# Design review: a minibinder for Ruminococcus cytidylate kinase

Target, cytidylate kinase from Ruminococcus: MTNIITISREFGSGGHEIGEHVAQQLGWKFYDRHIVEQVAKESGLSEKFIEESGEYATSRSSLLFNLSIAGAAMGSGSLSLYDEIYVEQCKLIKKLAAESPCVIVGRCADYVLRERQDCMHIFIWADVKARIERISGQVKEGKSPEKMLKERDNRRRVYYRNYTGQEWGKVQNYQLALCSSALGLETCAELIVQLVKQQNG

Starting binder: SEEKIEKAKEVYEELKKLIEENSGDPDSDYLDFLKLAKEILKKALKNGKVPTFEEGAEIGKKIFGTPDEDVAQFVLEALVYFKRLMN

A model of the two together, with the target as the first chain:
């Protein structure tokens, strides 16, 4: 029985679009950027959250981690502020998954929900050329799409390793890994939907 | 508080230094994230309070062109850090 889909993905692979299509076809809730926005509104900027978490947030280590994520060296050992934000994101992911069947994109949702028996954890990847084409309208003039892909994937890799201890994108973390450039976005979504229907059927 | 504002100004100077140190790599997302953090903090120091998430996201959009989940996450983290720094 599958009630939850989690989608991890390479930057520019179409994983968001695939997840949205899957949710639409199943009549499930869809959560992507919503996790970040809701944490911002409900807890991350509240006076209570700021006051309760205060002392470690001003450490030099927390500043360097926040400012260096995109340019990532290996993760730092000083993650107290991130730990608190991560915990709030985890609480929200668990709450949303408990309320209704849904598709959740990113935020280590596969690891967060690892103890549930009704999840399918999916990784979407694509060839570099296809990813460049998909993002080319997003890249500012004078910027390298290739470099952007590398840095964004590395940011996800560092984040994932810091909180899960596991290698982002390693096939053993997921029940299904799909190449969207080979299959197309619609086919990826259809395959996921059919697997869910078979599991629930 | 005056002590916390002075700390925030020190962080602002560190951001300027990091941007200069990384200016040789203009294609880097890291440089753009440093600029985003600097602009958010600049606005916070000017107004005496950190921007809202929506205001921070607009700054991110100006710097990155088309912001995404990675930019949104960074904005949240920066705002929380700067609010604690200045609070």
């Amino acid at each position: 029985m599958t009630n939850i889909i989690t989608i991890s993905r390479e930057f520019g692979s179409g994983g968001h679009e695939i997840g949205e299509h899957v949710a639409q076809q199943l009549g499930w809730k869809f959560y992507d950027r919503h996790i970040v926005e809701q944490v911002a509104k409900e807890s991350g900027l509240s006076e209570k959250f700021i006051e309760e978490s205060g002392e470690y947030a001003t450490s030099r280590s927390s500043l360097l981690f926040n400012l260096s994520i995109a340019g990532a060296a290996m993760g730092s050992g000083s993650l107290s502020l991130y730990d608190e934000i991560y915990v709030e994101q985890c609480k929200l992911i668990k709450k949303l998954a408990a309320e209704s069947p849904c598709v959740i994109v990113g935020r280590c949702a596969d690891y967060v929900l690892r103890e549930r028996q009704d999840c399918m954890h999916i990784f979407i990847w694509a060839d570099v050329k296809a990813r460049i084409e998909r993002i080319s309208g997003q890249v500012k003039e004078g910027k390298s799409p290739e470099k952007m892909l590398k840095e964004r994937d590395n940011r996800r890799r560092v984040y994932y390793r810091n909180y899960t201890g596991q290698e982002w994108g390693k096939v053993q973390n997921y029940q299904l890994a799909l190449c969207s450039s080979a299959l197309g976005l619609e086919t990826c979504a259809e395959l996921i939907v059919q697997l869910v229907k078979q599991q629930n059927g | 508080s005056e002590e916390k504002i002075e700390k925030a100004k020190e962080v602002y100077e560190e951001l300027k230094k990091l941007i200069e140190e990384n200016s040789g790599d203009p294609d880097s997302d890291y440089l753009d994230f440093l600029k985003l953090a600097k602009e958010i903090l600049k606005k916070a120091l000017k107004n005496g309070k950190v921007p809202t998430f929506e205001e921070g996201a607009e700054i991110g959009k100006k710097i990155f062109g088309t912001p995404d989940e990675d930019v949104a996450q960074f904005v949240l983290e920066a705002l929380v850090y700067f609010k604690r720094l200045m609070n």

All structures and binding outcomes here were predicted from modelled interfaces, and none was measured.

## 1. A72L+V80W+R84K

A72L+V80W+R84K, all in helix 4, left predicted affinity about the same, so the starting design remained the incumbent. Binder Leu72 still lay against target Arg33. Binder Trp80 traded target Gly44, Phe49 and Leu81 for Glu84, while binder Lys84 kept the salt bridge to that glutamate but lost a hydrogen bond to target Ser53. Gains and losses may have cancelled.

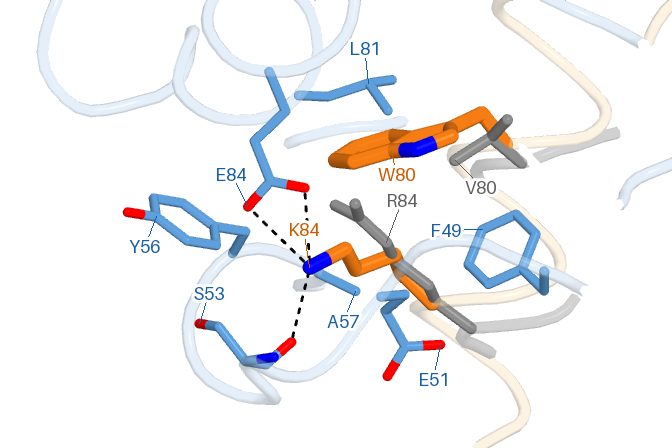
R84K and V80W near target Phe49, Ser53, Tyr56 and Glu84, with old side chains gray, new ones orange and target residues blue. These views use one predicted model apiece and draw its polar contacts as dashes; the text follows the consensus of the predictions, so the two can differ.

## 2. D70N+R84K

With D70N+R84K, predicted affinity was lower, and the incumbent stayed. Binder Asp70, in helix 4, had formed salt bridges with target Arg152 and Arg156; neutral asparagine kept only the packing against Arg155. Losing that charge was a plausible cause, although binder Lys84 also lacked the bridge to target Glu84 this time.

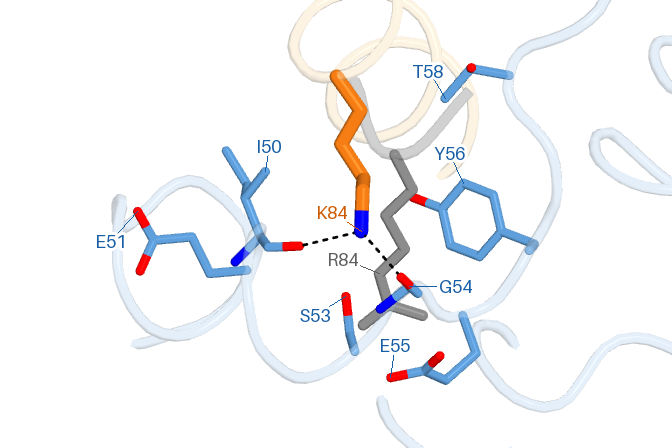
R84K beside target Ile50, Gly54 and Thr58.

## 3. V11E+D29E

V11E+D29E gave higher predicted affinity and became the incumbent. In helix 1, binder Glu11 gave up valine's contact with target Leu63 and only grazed Ser61. In helix 2, binder Glu29 kept the salt bridge to target Arg152 and now reached Met148. Its extra methylene may have suited this site, but neither mutation was tested alone.

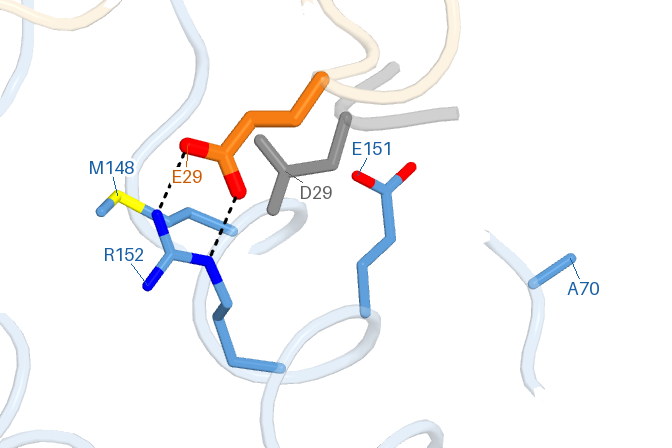
D29E among target Met148, Glu151 and Arg152.

## 4. L15F+Y81S+R84Y

Predicted affinity was higher with L15F+Y81S+R84Y, and all three mutations were carried forward. Binder Tyr84 kept arginine's contacts with target Ile50 and Leu81, added Gly54, Tyr56 and Ala57, and hydrogen-bonded to the Gly54 backbone. A broad ring may have covered this patch better than a flexible charged chain. Nearby in helix 4, binder Ser81 replaced packing against target Leu81 with a hydrogen bond to Tyr82. Binder position 15, in helix 1, had no stable contact before or after.

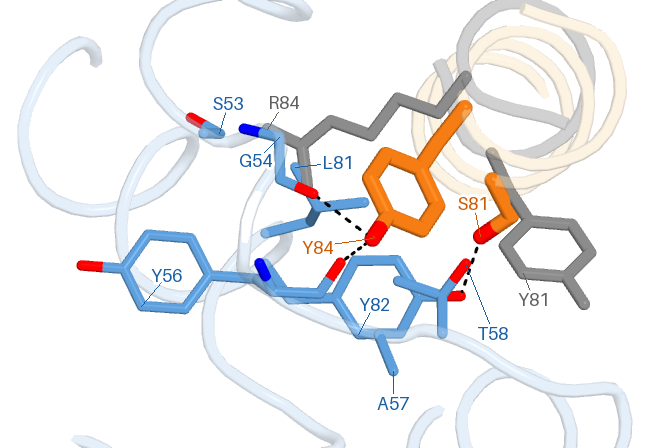
R84Y and Y81S with target Gly54, Tyr56, Ala57, Leu81 and Tyr82.

## 5. S28Y+Y84M

S28Y+Y84M was set aside with lower predicted affinity. In the loop before helix 2, binder Tyr28 rested on target Lys147 but lost serine's hydrogen bond to Glu151. Binder Met84 still reached target Ile50 and Leu81, yet lost Tyr56, Ala57 and the hydrogen bond to Gly54. Losing either well-placed hydroxyl could have contributed.

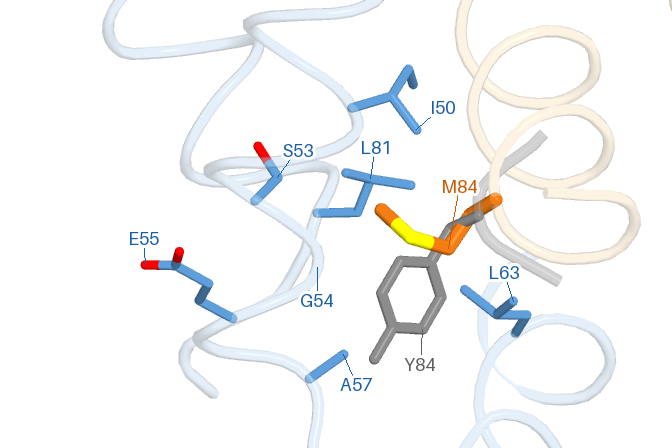
Y84M near target Ile50, Gly54, Leu63 and Leu81.

## 6. L34M+D70W

The candidate carrying L34M+D70W had lower predicted affinity and was dropped. Binder Met34, in helix 2, gained a contact with target Ser68. Binder Trp70 lay against target Arg155, Arg156 and Tyr159, but aspartate's salt bridges were gone. Together with candidate 2, this suggested that the arginine cluster preferred a negative charge to either an amide or a large ring.

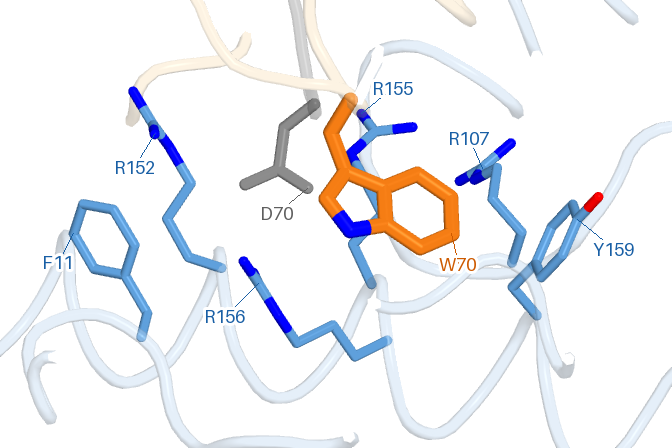
D70W among target Arg152, Arg155, Arg156 and Tyr159.

## 7. F33L+E69F

F33L+E69F made predicted affinity much lower, and the incumbent held. Binder Glu69, at the start of helix 4, had paired with target Arg9 and Arg107. Phenylalanine touched target Asp32, Arg33 and Arg107 but could form no salt bridge. Binder position 33, in helix 2, made only glancing contact either way, so the lost carboxylate seemed the likelier cause.

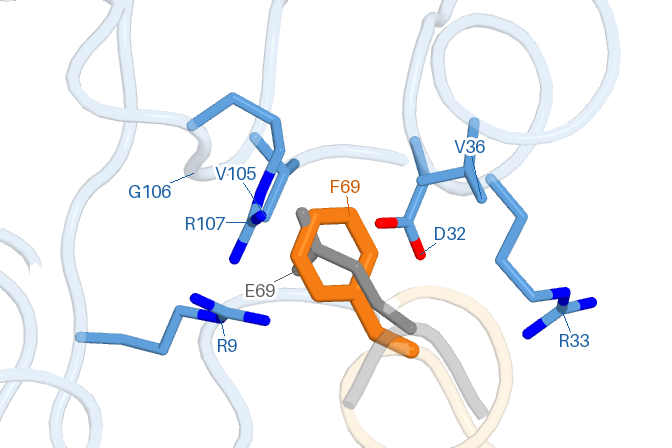
E69F beside target Arg9, Asp32, Arg33 and Arg107.

## 8. F64E+L76M

For F64E+L76M, predicted affinity was far lower, and neither mutation was kept. The candidate could not be placed reliably on the target, leaving its contacts unknown. Binder Leu76, in helix 4, had fitted against target Val36, Ala40 and Ile85, where methionine may have fitted less well. Binder Phe64, in helix 3, had hardly met the target, so a charge there might instead have disturbed the binder's own packing.

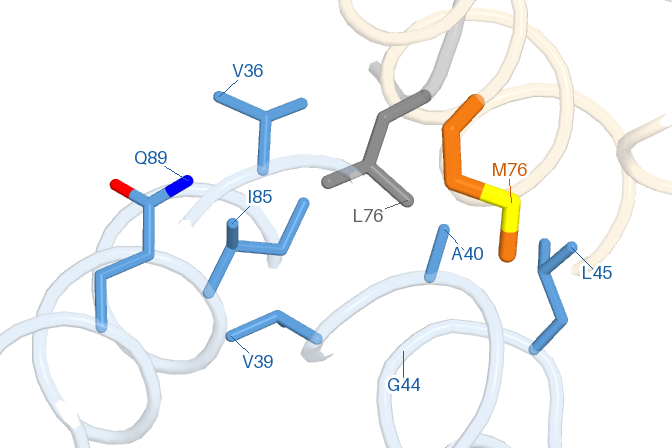
L76M laid onto the incumbent's pose, near target Val36, Ala40 and Ile85.

## 9. F53L+V80L

Much lower predicted affinity ruled out F53L+V80L. Binder Phe53, in helix 3, had covered target Glu37 and Ala40, whereas leucine only brushed Lys41. Binder Leu80 kept target Ile85 but lost Leu81. Elsewhere, binder Glu69 and Gln73 lost contacts with target Arg107, including the salt bridge, suggesting that these modest hydrophobic swaps had shifted how helix 4 sat.

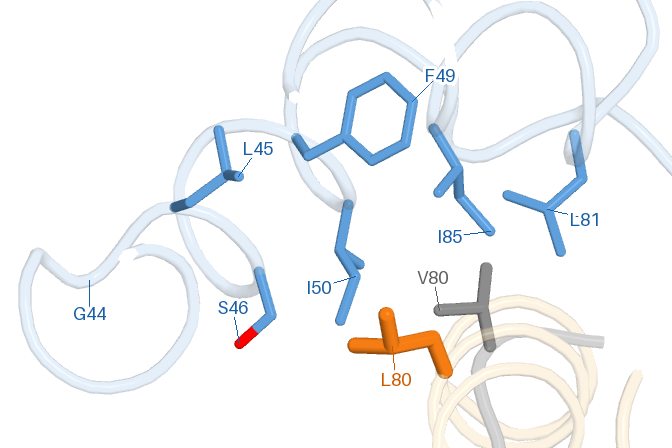
V80L with target Leu45, Phe49, Leu81 and Ile85.

## 10. F15K+K83I

F15K+K83I was rejected with far lower predicted affinity. No dependable bound arrangement emerged to explain it. Binder Lys83, in helix 4, had packed against target Ile50 and donated a hydrogen bond to the Leu45 backbone, which an isoleucine side chain cannot do. Binder Phe15 had lacked a stable target contact, so lysine there may have affected the fold.

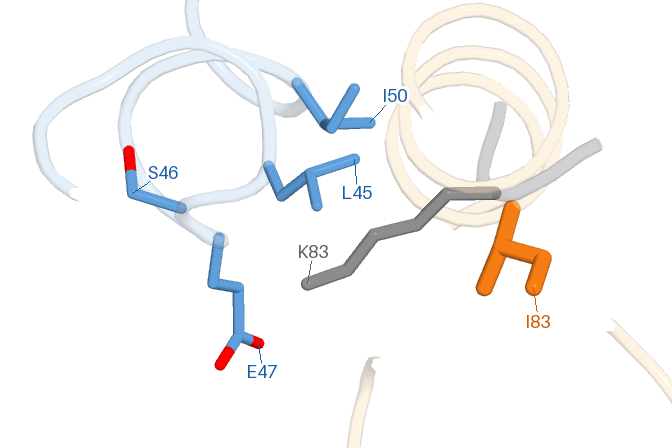
K83I superimposed on the incumbent's pose, beside target Leu45, Glu47 and Ile50.

## 11. D27G+S28D+E29D

Predicted affinity was much lower after D27G+S28D+E29D, so the incumbent stood. The binder's loop residue Asp27 had made a salt bridge to target Lys147 and a backbone hydrogen bond with Ser144; glycine only skimmed that stretch. Binder Asp28 put a negative charge beside target Glu151, where serine had made a hydrogen bond. Binder Asp29 still bridged to target Arg152, which pointed to a looser loop and charge repulsion as the likelier problems.

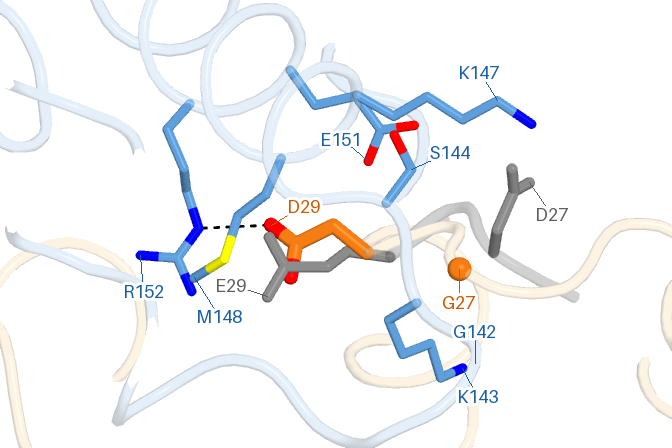
E29D and D27G along target Lys143, Ser144, Lys147, Glu151 and Arg152.

## 12. E11K+D68N

E11K+D68N yielded far lower predicted affinity and was discarded. Binder Lys11 contacted target Ala73 in place of glutamate's salt bridge to Arg60. In the loop before helix 4, binder Asn68 still touched target Arg152 but lost the charge pairing. Both mutations removed an acid facing an arginine, and their effects could not be separated.

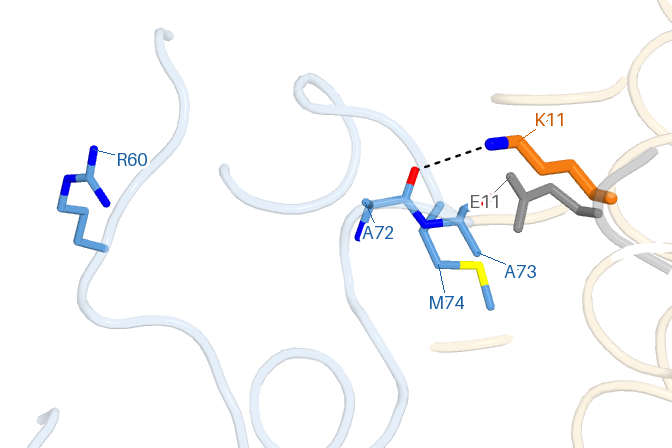
E11K near target Arg60, Ala73 and Met74.

## 13. L18F+S28E+K83R

With L18F+S28E+K83R, predicted affinity was much lower, and nothing was carried forward. Binder Phe18, in helix 1, lost leucine's contact with target Leu64. Binder Glu28 gained a salt bridge to target Lys147 while binder Asp27 lost its own, perhaps through competition. Binder Arg83 lay against target Leu45 without lysine's hydrogen bond or Ile50 contact. Any of these could have contributed.

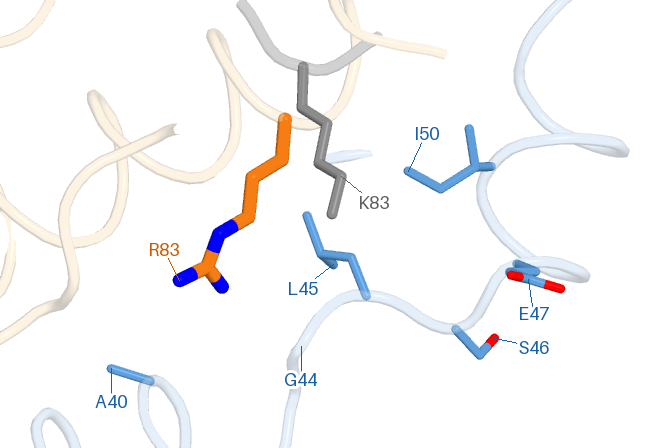
K83R beside target Leu45, Glu47 and Ile50.

## 14. F64M+P67Y

F64M+P67Y brought higher predicted affinity and replaced the incumbent. Binder Pro67, in the loop before helix 4, had scarcely reached target Arg33; tyrosine packed against it and hydrogen-bonded to target Glu37. Binder Met64 stayed as peripheral as phenylalanine had been, making the tyrosine the more plausible contributor. Binder Asp32 also gained a salt bridge to target Lys140, while the one from binder Glu11 to target Arg60 disappeared and so seemed dispensable.

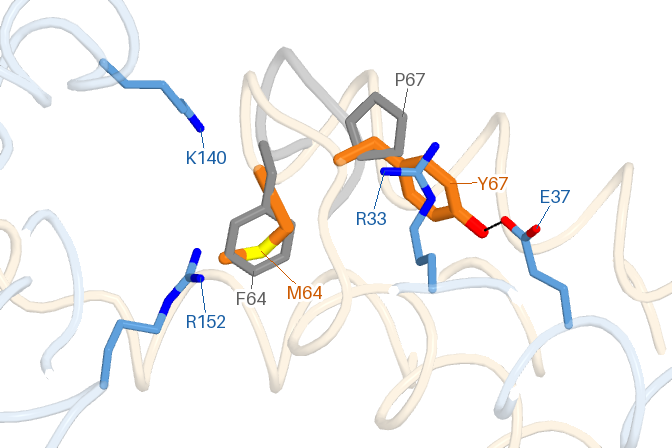
P67Y and F64M with target Arg33, Glu37, Lys140 and Arg152.

## 15. E29V+S81Y+Y84R

Predicted affinity was lower for E29V+S81Y+Y84R, leaving the incumbent in place. Binder Val29 kept contact with target Met148 but lost the Arg152 salt bridge. The other mutations restored starting residues: binder Tyr81 exchanged the hydrogen bond to target Tyr82 for contacts along Thr58 to Arg60, and binder Arg84 lost target Leu63 and Leu81. This agreed with candidates 3 and 4 without isolating a cause.

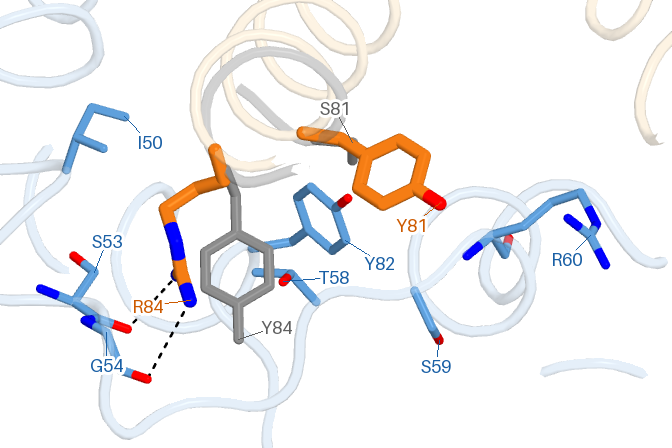
Y84R and S81Y near target Ile50, Gly54, Arg60 and Tyr82.

## 16. E14A+I63L+E69K

E14A+I63L+E69K had far lower predicted affinity and was not kept. Its position on the target was too uncertain to assign contacts. Binder Glu14, in helix 1, had held no lasting contact, and binder Ile63, in helix 3, had bonded to target Lys140 through its backbone. Charge reversal at binder position 69, which had faced target Arg9 and Arg107, was the likeliest cause, consistent with candidate 7.

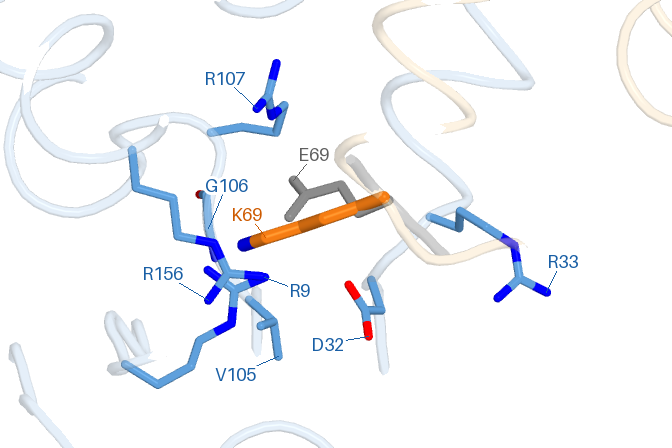
E69K laid onto the incumbent's pose, among target Arg9, Asp32 and Arg107.

## Final design and target preferences

Candidate 14 was the best overall, with much higher predicted affinity than the start and a confidently modelled interface. It carried V11E+L15F+D29E+F64M+P67Y+Y81S+R84Y.

Final binder: SEEKIEKAKEEYEEFKKLIEENSGDPDSEYLDFLKLAKEILKKALKNGKVPTFEEGAEIGKKIMGTYDEDVAQFVLEALVSFKYLMN

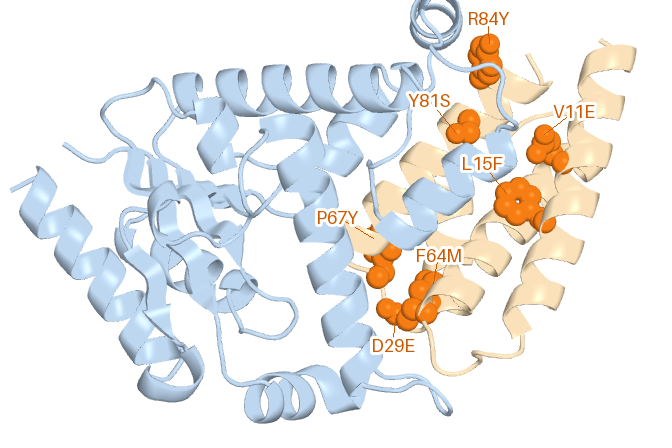
The final complex, with the target pale blue, the binder pale orange and side chains that differ from the start as orange spheres.

Mutations always came in groups, so preferences at single positions remained inferences. The predictions favored binder acids facing the target's basic residues: Glu69 for Arg9 and Arg107, Asp70 for Arg152 and Arg156, Asp68 and Glu29 for Arg152, and Asp27 for Lys147. Beside target Glu151, they favored a small, neutral serine at binder position 28.

They also favored closely fitted hydrophobic side chains, with binder Phe53, Leu76 and Val80 covering target Val36, Ala40, Leu81 and Ile85. Tyrosine suited binder position 67, against target Arg33 and Glu37, and position 84, against target Ile50, Gly54 and Leu81. Binder Ser81 and Lys83 supplied hydrogen bonds to target Tyr82 and the Leu45 backbone.

The predictions argued against neutralizing or reversing those interface acids, placing an acid or a large ring at binder position 28, replacing binder Lys83, and assuming that one hydrophobic side chain could stand in for another.